# Designing a Minibinder Against a Nocardia Sigma-70 Region 4 Protein

The target is an RNA polymerase sigma-70 region 4 domain-containing protein from Nocardia, possibly just one domain of it.

Target sequence: MSIEAEDARRIFIEEYRFLREGWMSHESIARKFGISVATLQTRVMRYGCMVLTAAEQRASDHLDHLIERGEPFTADELSGVEDTVVFWLIGTALKRGRIRSSQAETGRKHRASVYTPVGGHR

Starting binder, 89 residues: SEEAVARRLIRAFQRAVRAGREPSISLVEFGDIAAKFFGMDIDNPAEVARVVEQLSDKTLEDALADASRDPKKNGAIVEALREERRRRA

A model of the two together, with the target as the first chain:
Amino acid sequence: MSIEAEDARRIFIEEYRFLREGWMSHESIARKFGISVATLQTRVMRYGCMVLTAAEQRASDHLDHLIERGEPFTADELSGVEDTVVFWLIGTALKRGRIRSSQAETGRKHRASVYTPVGGHR
Amino acid sequence: SEEAVARRLIRAFQRAVRAGREPSISLVEFGDIAAKFFGMDIDNPAEVARVVEQLSDKTLEDALADASRDPKKNGAIVEALREERRRRA
């Protein structure tokens, strides 16, 4: 990685952290940076620099509880926080092998992802 | 610069709130700065709620009294403050 790319990464992380510590939503930060929320989400995930608010930390703790419970769940059980955070929490748990994804039967529904804790059925 | 002053005010507010101290600027002033410089949508109560949940009971009541002086301007802030007060009750 070049010195210029490392500096750009550092500056992004510093500005992002400042805004999150000031409780700005990812939608607000994307607006401030002039990028899409999807682009912001990709960078936060790539750089590993997610900063959660207190409410978002509670959602993270709830996800830990769902995983410990061992029963399948959907993203809907992580309510009260913005979609960017929900996707980050679930995506991180998938990457770490804590949960696996499958498709639910969707006779009348198109949303189908069901997450099953790994080891919950061992 | 104007943005540099705004950053200092946001950091001071955040530090005071995290420490349980009374901030030197009001929640309405924080919201105005955050909207002007940092992309906050102060007309969306959900965006304001992230800040409101951090406030001590005293700061919450003071902020509600302050924001209620102009409820048309501060409608989302008043809504977020009232909801948080209800949640704490």

The target's site includes a loop bearing Trp23, Met24 and Ser25, flanked by helices carrying Glu15, Phe18, Leu19 and Glu21 on one side and Ser28, Arg31 and Lys32 on the other. Each step tests a swap in the binder against the template, the best design so far. All structures and outcomes here are computed, not measured.

## 1. Asp62→Glu

Binder Asp62, in helix 4, has no lasting contact with the target. Is Asp62→Glu predicted to be favourable or unfavourable for binding?

Result: Neither; it looks neutral, and the template stands. Glutamate keeps the charge and likewise finds no steady partner.

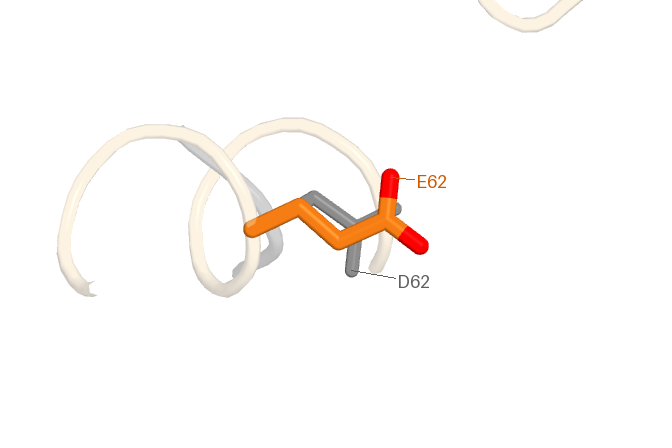
Asp62→Glu, with the old side chain gray and the new one orange; target residues, otherwise blue, are too distant to appear. Only one of the repeated predictions is pictured each time, with dashes for its possible hydrogen bonds; the text counts only contacts that most of the models share.

## 2. Phe38→Pro

Binder Phe38, in a loop, rests against target Phe18 and Leu19. Were the binder to carry Phe38→Pro, how would it fare?

Result: Likely far worse than the template, so Phe38 stays. The variant cannot be placed reliably on the target. Proline probably gives up hydrophobic packing while constraining the loop.

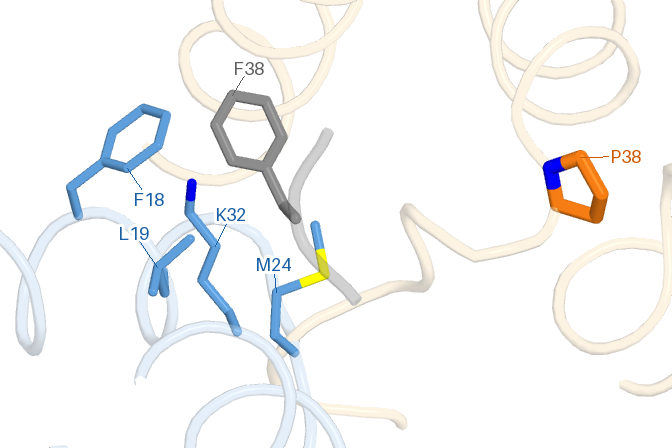
Phe38→Pro, overlaid on the template's pose, with target Phe18, Leu19, Met24 and Lys32.

## 3. Gln54→Asn

Binder Gln54, in helix 3, lies against target Trp23. Is Gln54→Asn predicted to improve on the template?

Result: Yes, and it becomes the new template. Asn54 still meets Trp23, while binder Arg18 takes over from Gln14 in hydrogen bonding to the backbone of target Glu21. The shorter amide may let the binder settle more comfortably.

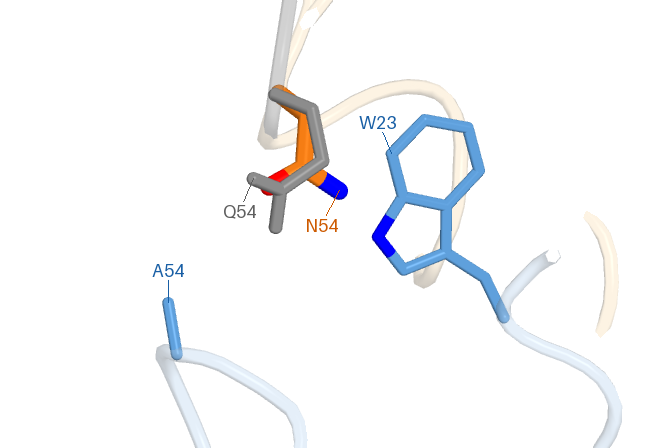
Gln54→Asn beside target Trp23 and Ala54.

## 4. Glu47→Asn

Binder Glu47, in helix 3, hydrogen bonds to target Ser25 and Ser28, close to the similarly charged Glu27. Is Glu47→Asn expected to help or hurt binding?

Result: It is predicted to hurt greatly and is dropped. No dependable binding mode emerges. Glutamate's reach and charge may be worth more than any relief from repulsion.

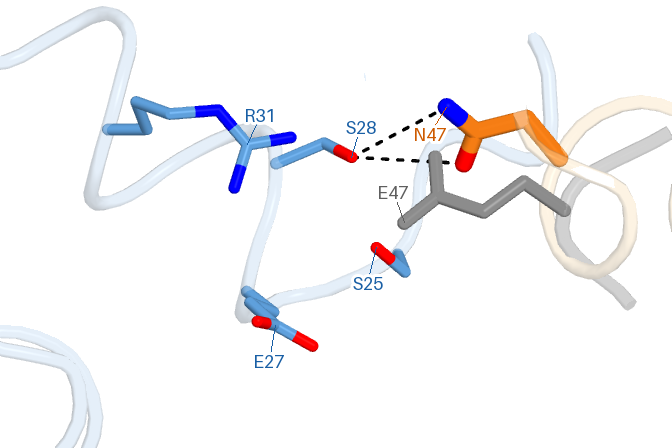
Glu47→Asn with target Ser25, Glu27, Ser28 and Arg31.

## 5. Gly39→Asn

The backbone of binder Gly39, in a loop, hydrogen bonds to target Ser28 and Arg31. How would a binder with Gly39→Asn fare?

Result: Likely far worse, so glycine remains. The binder's placement becomes uncertain, perhaps because the loop needs backbone angles or a close approach that glycine best allows.

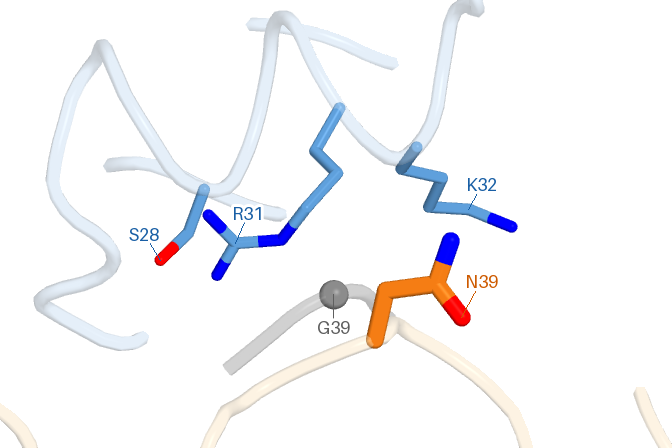
Gly39→Asn near target Ser28, Arg31 and Lys32.

## 6. Phe13→Leu

Binder Phe13, in helix 1, presses against target Trp23. Is Phe13→Leu a predicted improvement?

Result: No, a large setback, and the template is unchanged. No convincing complex is predicted. Leucine is hydrophobic too, which suggests that the ring's size or flat shape matters.

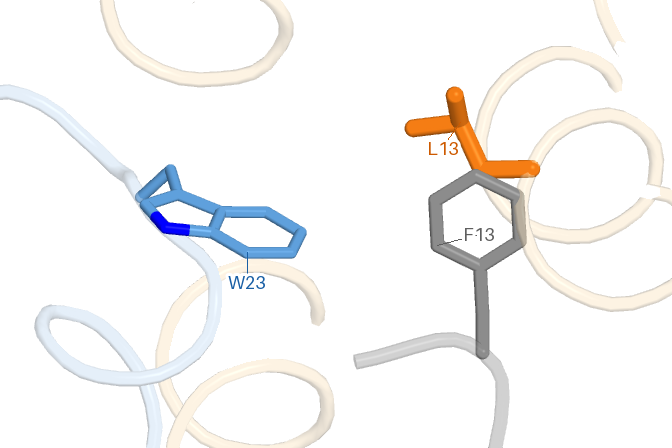
Phe13→Leu, superimposed on the template's pose, with target Trp23.

## 7. Glu3→Lys

Binder Glu3, in helix 1, forms a salt bridge with target Lys32. Is Glu3→Lys favourable or unfavourable for modelled binding?

Result: Strongly unfavourable, so Glu3 is retained. The variant has no clear seat on the target. Reversing the charge probably turns attraction into repulsion.

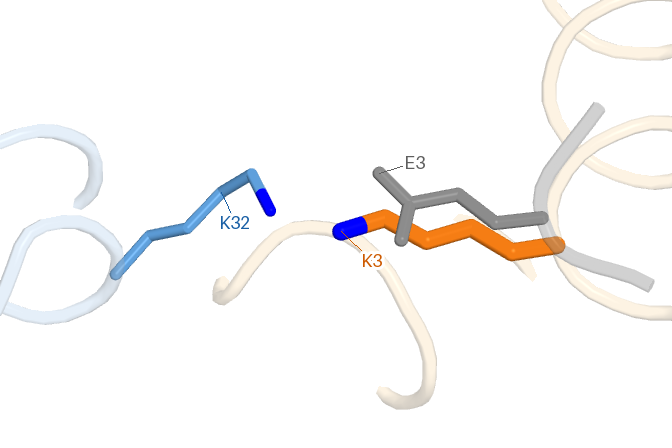
Glu3→Lys beside target Lys32.

## 8. Gly39→Ser

Binder Gly39 holds target Ser28 and Arg31 through its backbone. Were this loop to carry Gly39→Ser, how would the design compare?

Result: Likely far worse than the template, which stands. The docking is again uncertain. Since small serine fails as asparagine does, the position may tolerate no side chain.

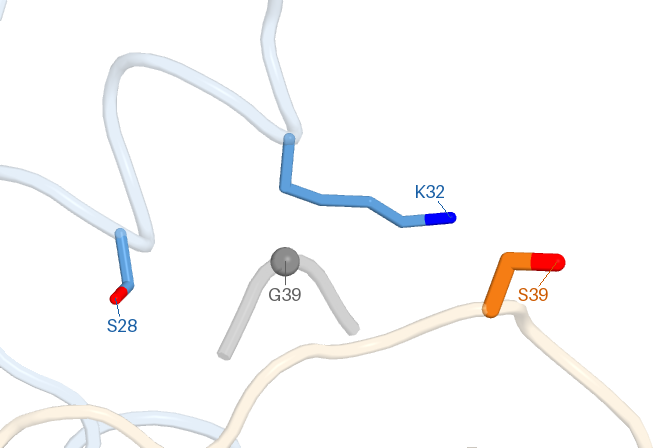
Gly39→Ser, overlaid on the template's pose, with target Ser28 and Lys32.

## 9. Gln14→Ala

Binder Gln14, in helix 1, touches target Glu21 and Trp23. Is Gln14→Ala predicted to beat the template?

Result: Yes, an improvement, and it is carried forward. Ala14 touches only Trp23, which binder Arg18 now also leans on. Trimming a glutamine that has already lost its hydrogen bond may make room around the tryptophan.

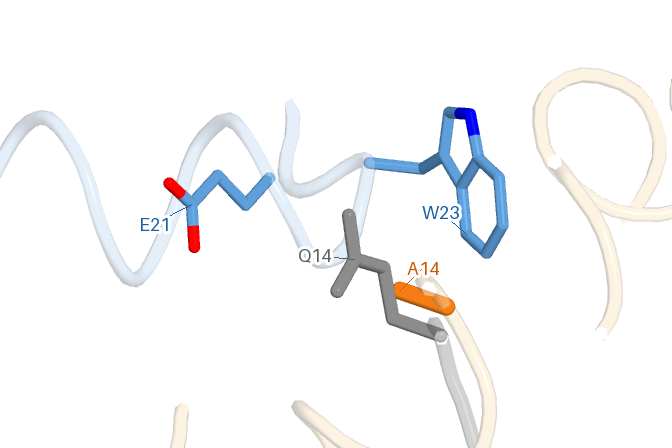
Gln14→Ala with target Glu21 and Trp23.

## 10. Ala12→Glu

Binder Ala12, in helix 1, has no consistent target partner. Is Ala12→Glu expected to favour or disfavour binding?

Result: Neither; it looks neutral and is not adopted. Glu12 also stays out of the interface. Binder Glu53 loses a hydrogen bond to the backbone of target Ala55, apparently at little cost.

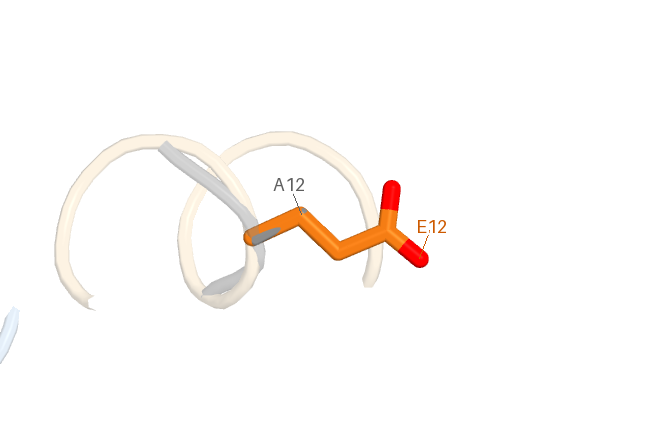
Ala12→Glu, with no target residue near enough to draw.

## 11. Arg18→Glu

Binder Arg18, in helix 1, lies against target Glu21 and Trp23 and hydrogen bonds to the Glu21 backbone. How would the binder fare with Arg18→Glu?

Result: Likely better, and this becomes the template. Glu18 both touches Trp23 and hydrogen bonds to it, plausibly because a carboxylate can accept from the indole NH.

Wider shifts may contribute. Binder Glu47 gains a salt bridge with target Arg31, binder Ile10 moves from target Phe18 to Gly22, and binder Phe30 replaces Met40 against target Met24. Binder Gly39 loses its bond to target Ser28.

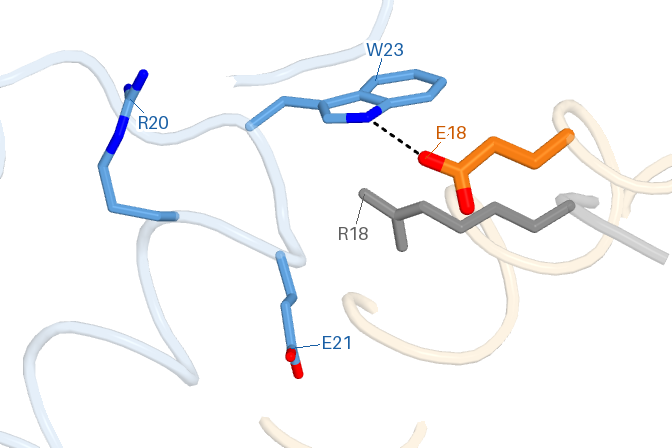
Arg18→Glu with target Arg20, Glu21 and Trp23.

## 12. Ala34→Leu

Binder Ala34, in helix 2, sits against target Met24. Is Ala34→Leu predicted to be an advance?

Result: No, a setback, so alanine stays. Leu34 still meets Met24, but binder Phe30 shifts to target Trp23, binder Ile10 returns to target Phe18, and binder Glu3 loses its salt bridge. The extra bulk probably displaces the surrounding packing.

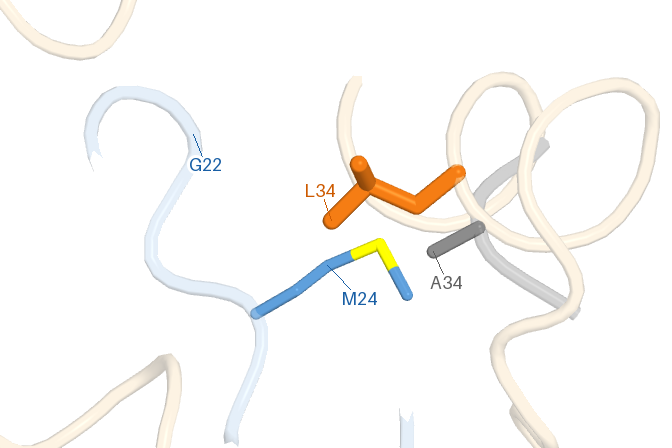
Ala34→Leu beside target Gly22 and Met24.

## 13. Asn54→Thr

Binder Asn54 touches target Trp23 and by now also hydrogen bonds to target Thr53 and the Ala55 backbone. Is Asn54→Thr favourable or unfavourable for predicted binding?

Result: Strongly unfavourable, and it is discarded. Thr54 keeps only the Trp23 contact. Binder Arg50 and Glu53 lose their packing against target Val81 and Ala55 respectively, although binder Glu47 regains its bond to target Ser25. Short, branched threonine probably cannot reproduce the amide's bonding geometry.

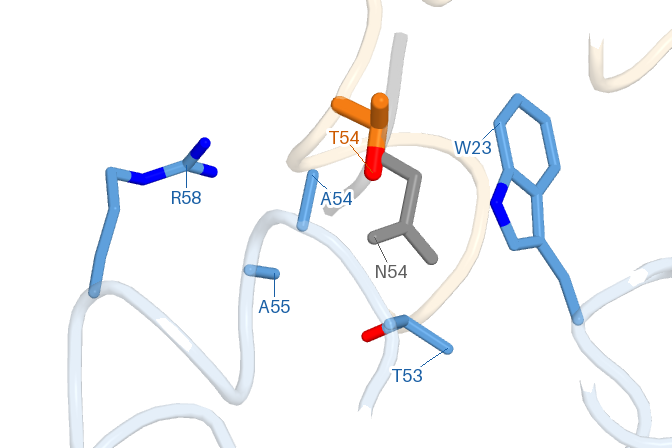
Asn54→Thr with target Trp23, Thr53, Ala54, Ala55 and Arg58.

## 14. Arg87→Leu

Binder Arg87, in helix 5, makes no persistent contact with the target. Were the binder to carry Arg87→Leu, how would it do?

Result: Likely far worse, so Arg87 remains. Leu87 has no steady partner either, yet binder Glu53 lets go of target Arg58 and Val81, and binder Asn54 loses its bond to target Ala55. Contacts at position 87 do not explain this, and the effect may be indirect.

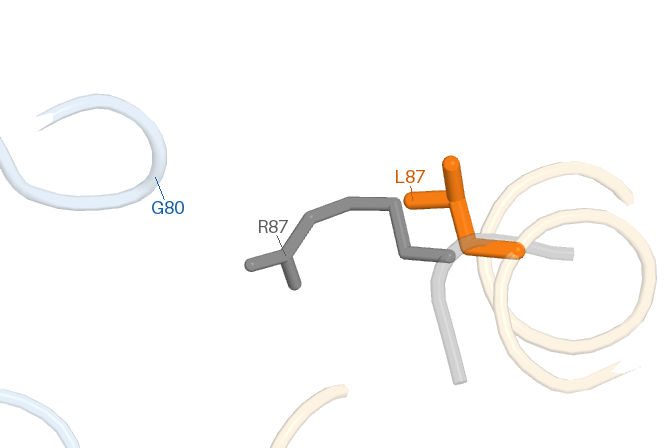
Arg87→Leu with target Gly80.

## 15. Asp41→Ala

Binder Asp41, in a loop, only grazes target Arg31. Is Asp41→Ala expected to improve the design?

Result: No, it is predicted to be worse and is set aside. Ala41 brushes target Ser28 and Arg31. Binder Glu47 gains a hydrogen bond to target Ser25, while binder Glu53 leaves target Val81. Losing a negative charge near Arg31 may matter, though such faint contact is weak evidence.

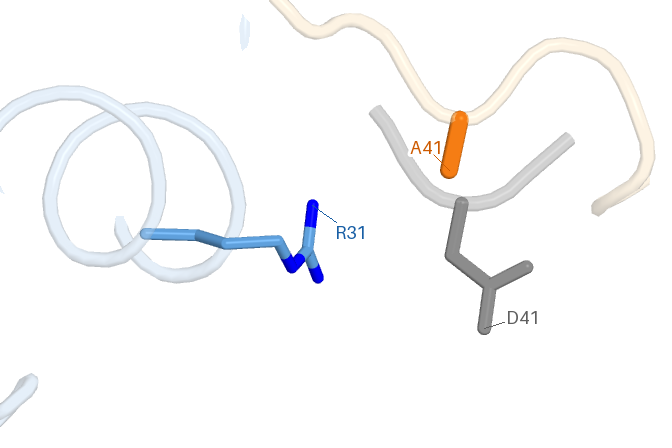
Asp41→Ala near target Arg31.

## 16. Asn54→Gln

Binder Asn54 links target Trp23, Thr53 and Ala55. Is Asn54→Gln, which restores the starting residue, predicted to help or hinder binding?

Result: It hinders modelled binding greatly, so asparagine stays. Like threonine, glutamine keeps Trp23 but loses the hydrogen bonds, along with the same packing by binder Arg50 and Glu53. The position seems to need an amide of just asparagine's length.

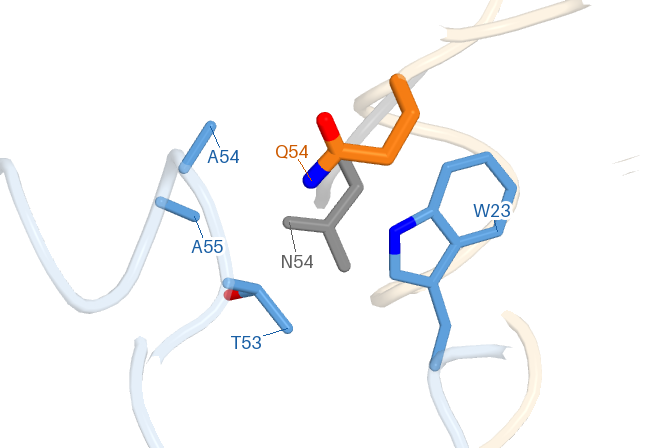
Asn54→Gln with target Trp23, Thr53, Ala54 and Ala55.

## What this target wants

The best design carries Gln54→Asn, Gln14→Ala and Arg18→Glu. It is predicted to be far better than the start, with a confidently modelled interface.

Final sequence: SEEAVARRLIRAFARAVEAGREPSISLVEFGDIAAKFFGMDIDNPAEVARVVENLSDKTLEDALADASRDPKKNGAIVEALREERRRRA

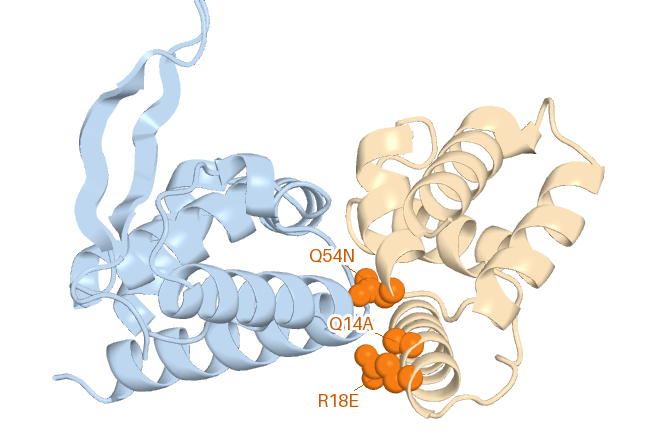
The final complex, with the target pale blue, the binder pale orange and the side chains that differ from the start as orange spheres.

The predictions favour a close fit around target Trp23, with an aromatic ring at binder position 13, a small residue at 14 and a hydrogen bond acceptor at 18. Asparagine at 54 extends this patch to target Thr53 and Ala55. Binder Phe38 covers target Phe18, Leu19 and Met24, while Ala34 is best kept small and Gly39 kept as glycine. Acidic residues suit the target's basic patch, with binder Glu3 facing Lys32, and binder Glu47 and perhaps Asp41 facing Arg31.

The predictions disfavour removing the rings at binder positions 13 and 38, adding bulk at 34 or 39, reversing the charge at 3, neutralising 41 or 47, and placing threonine or glutamine at 54. Even positions without steady contacts need care: the swaps at 12 and 62 look harmless, but leucine at 87 is costly.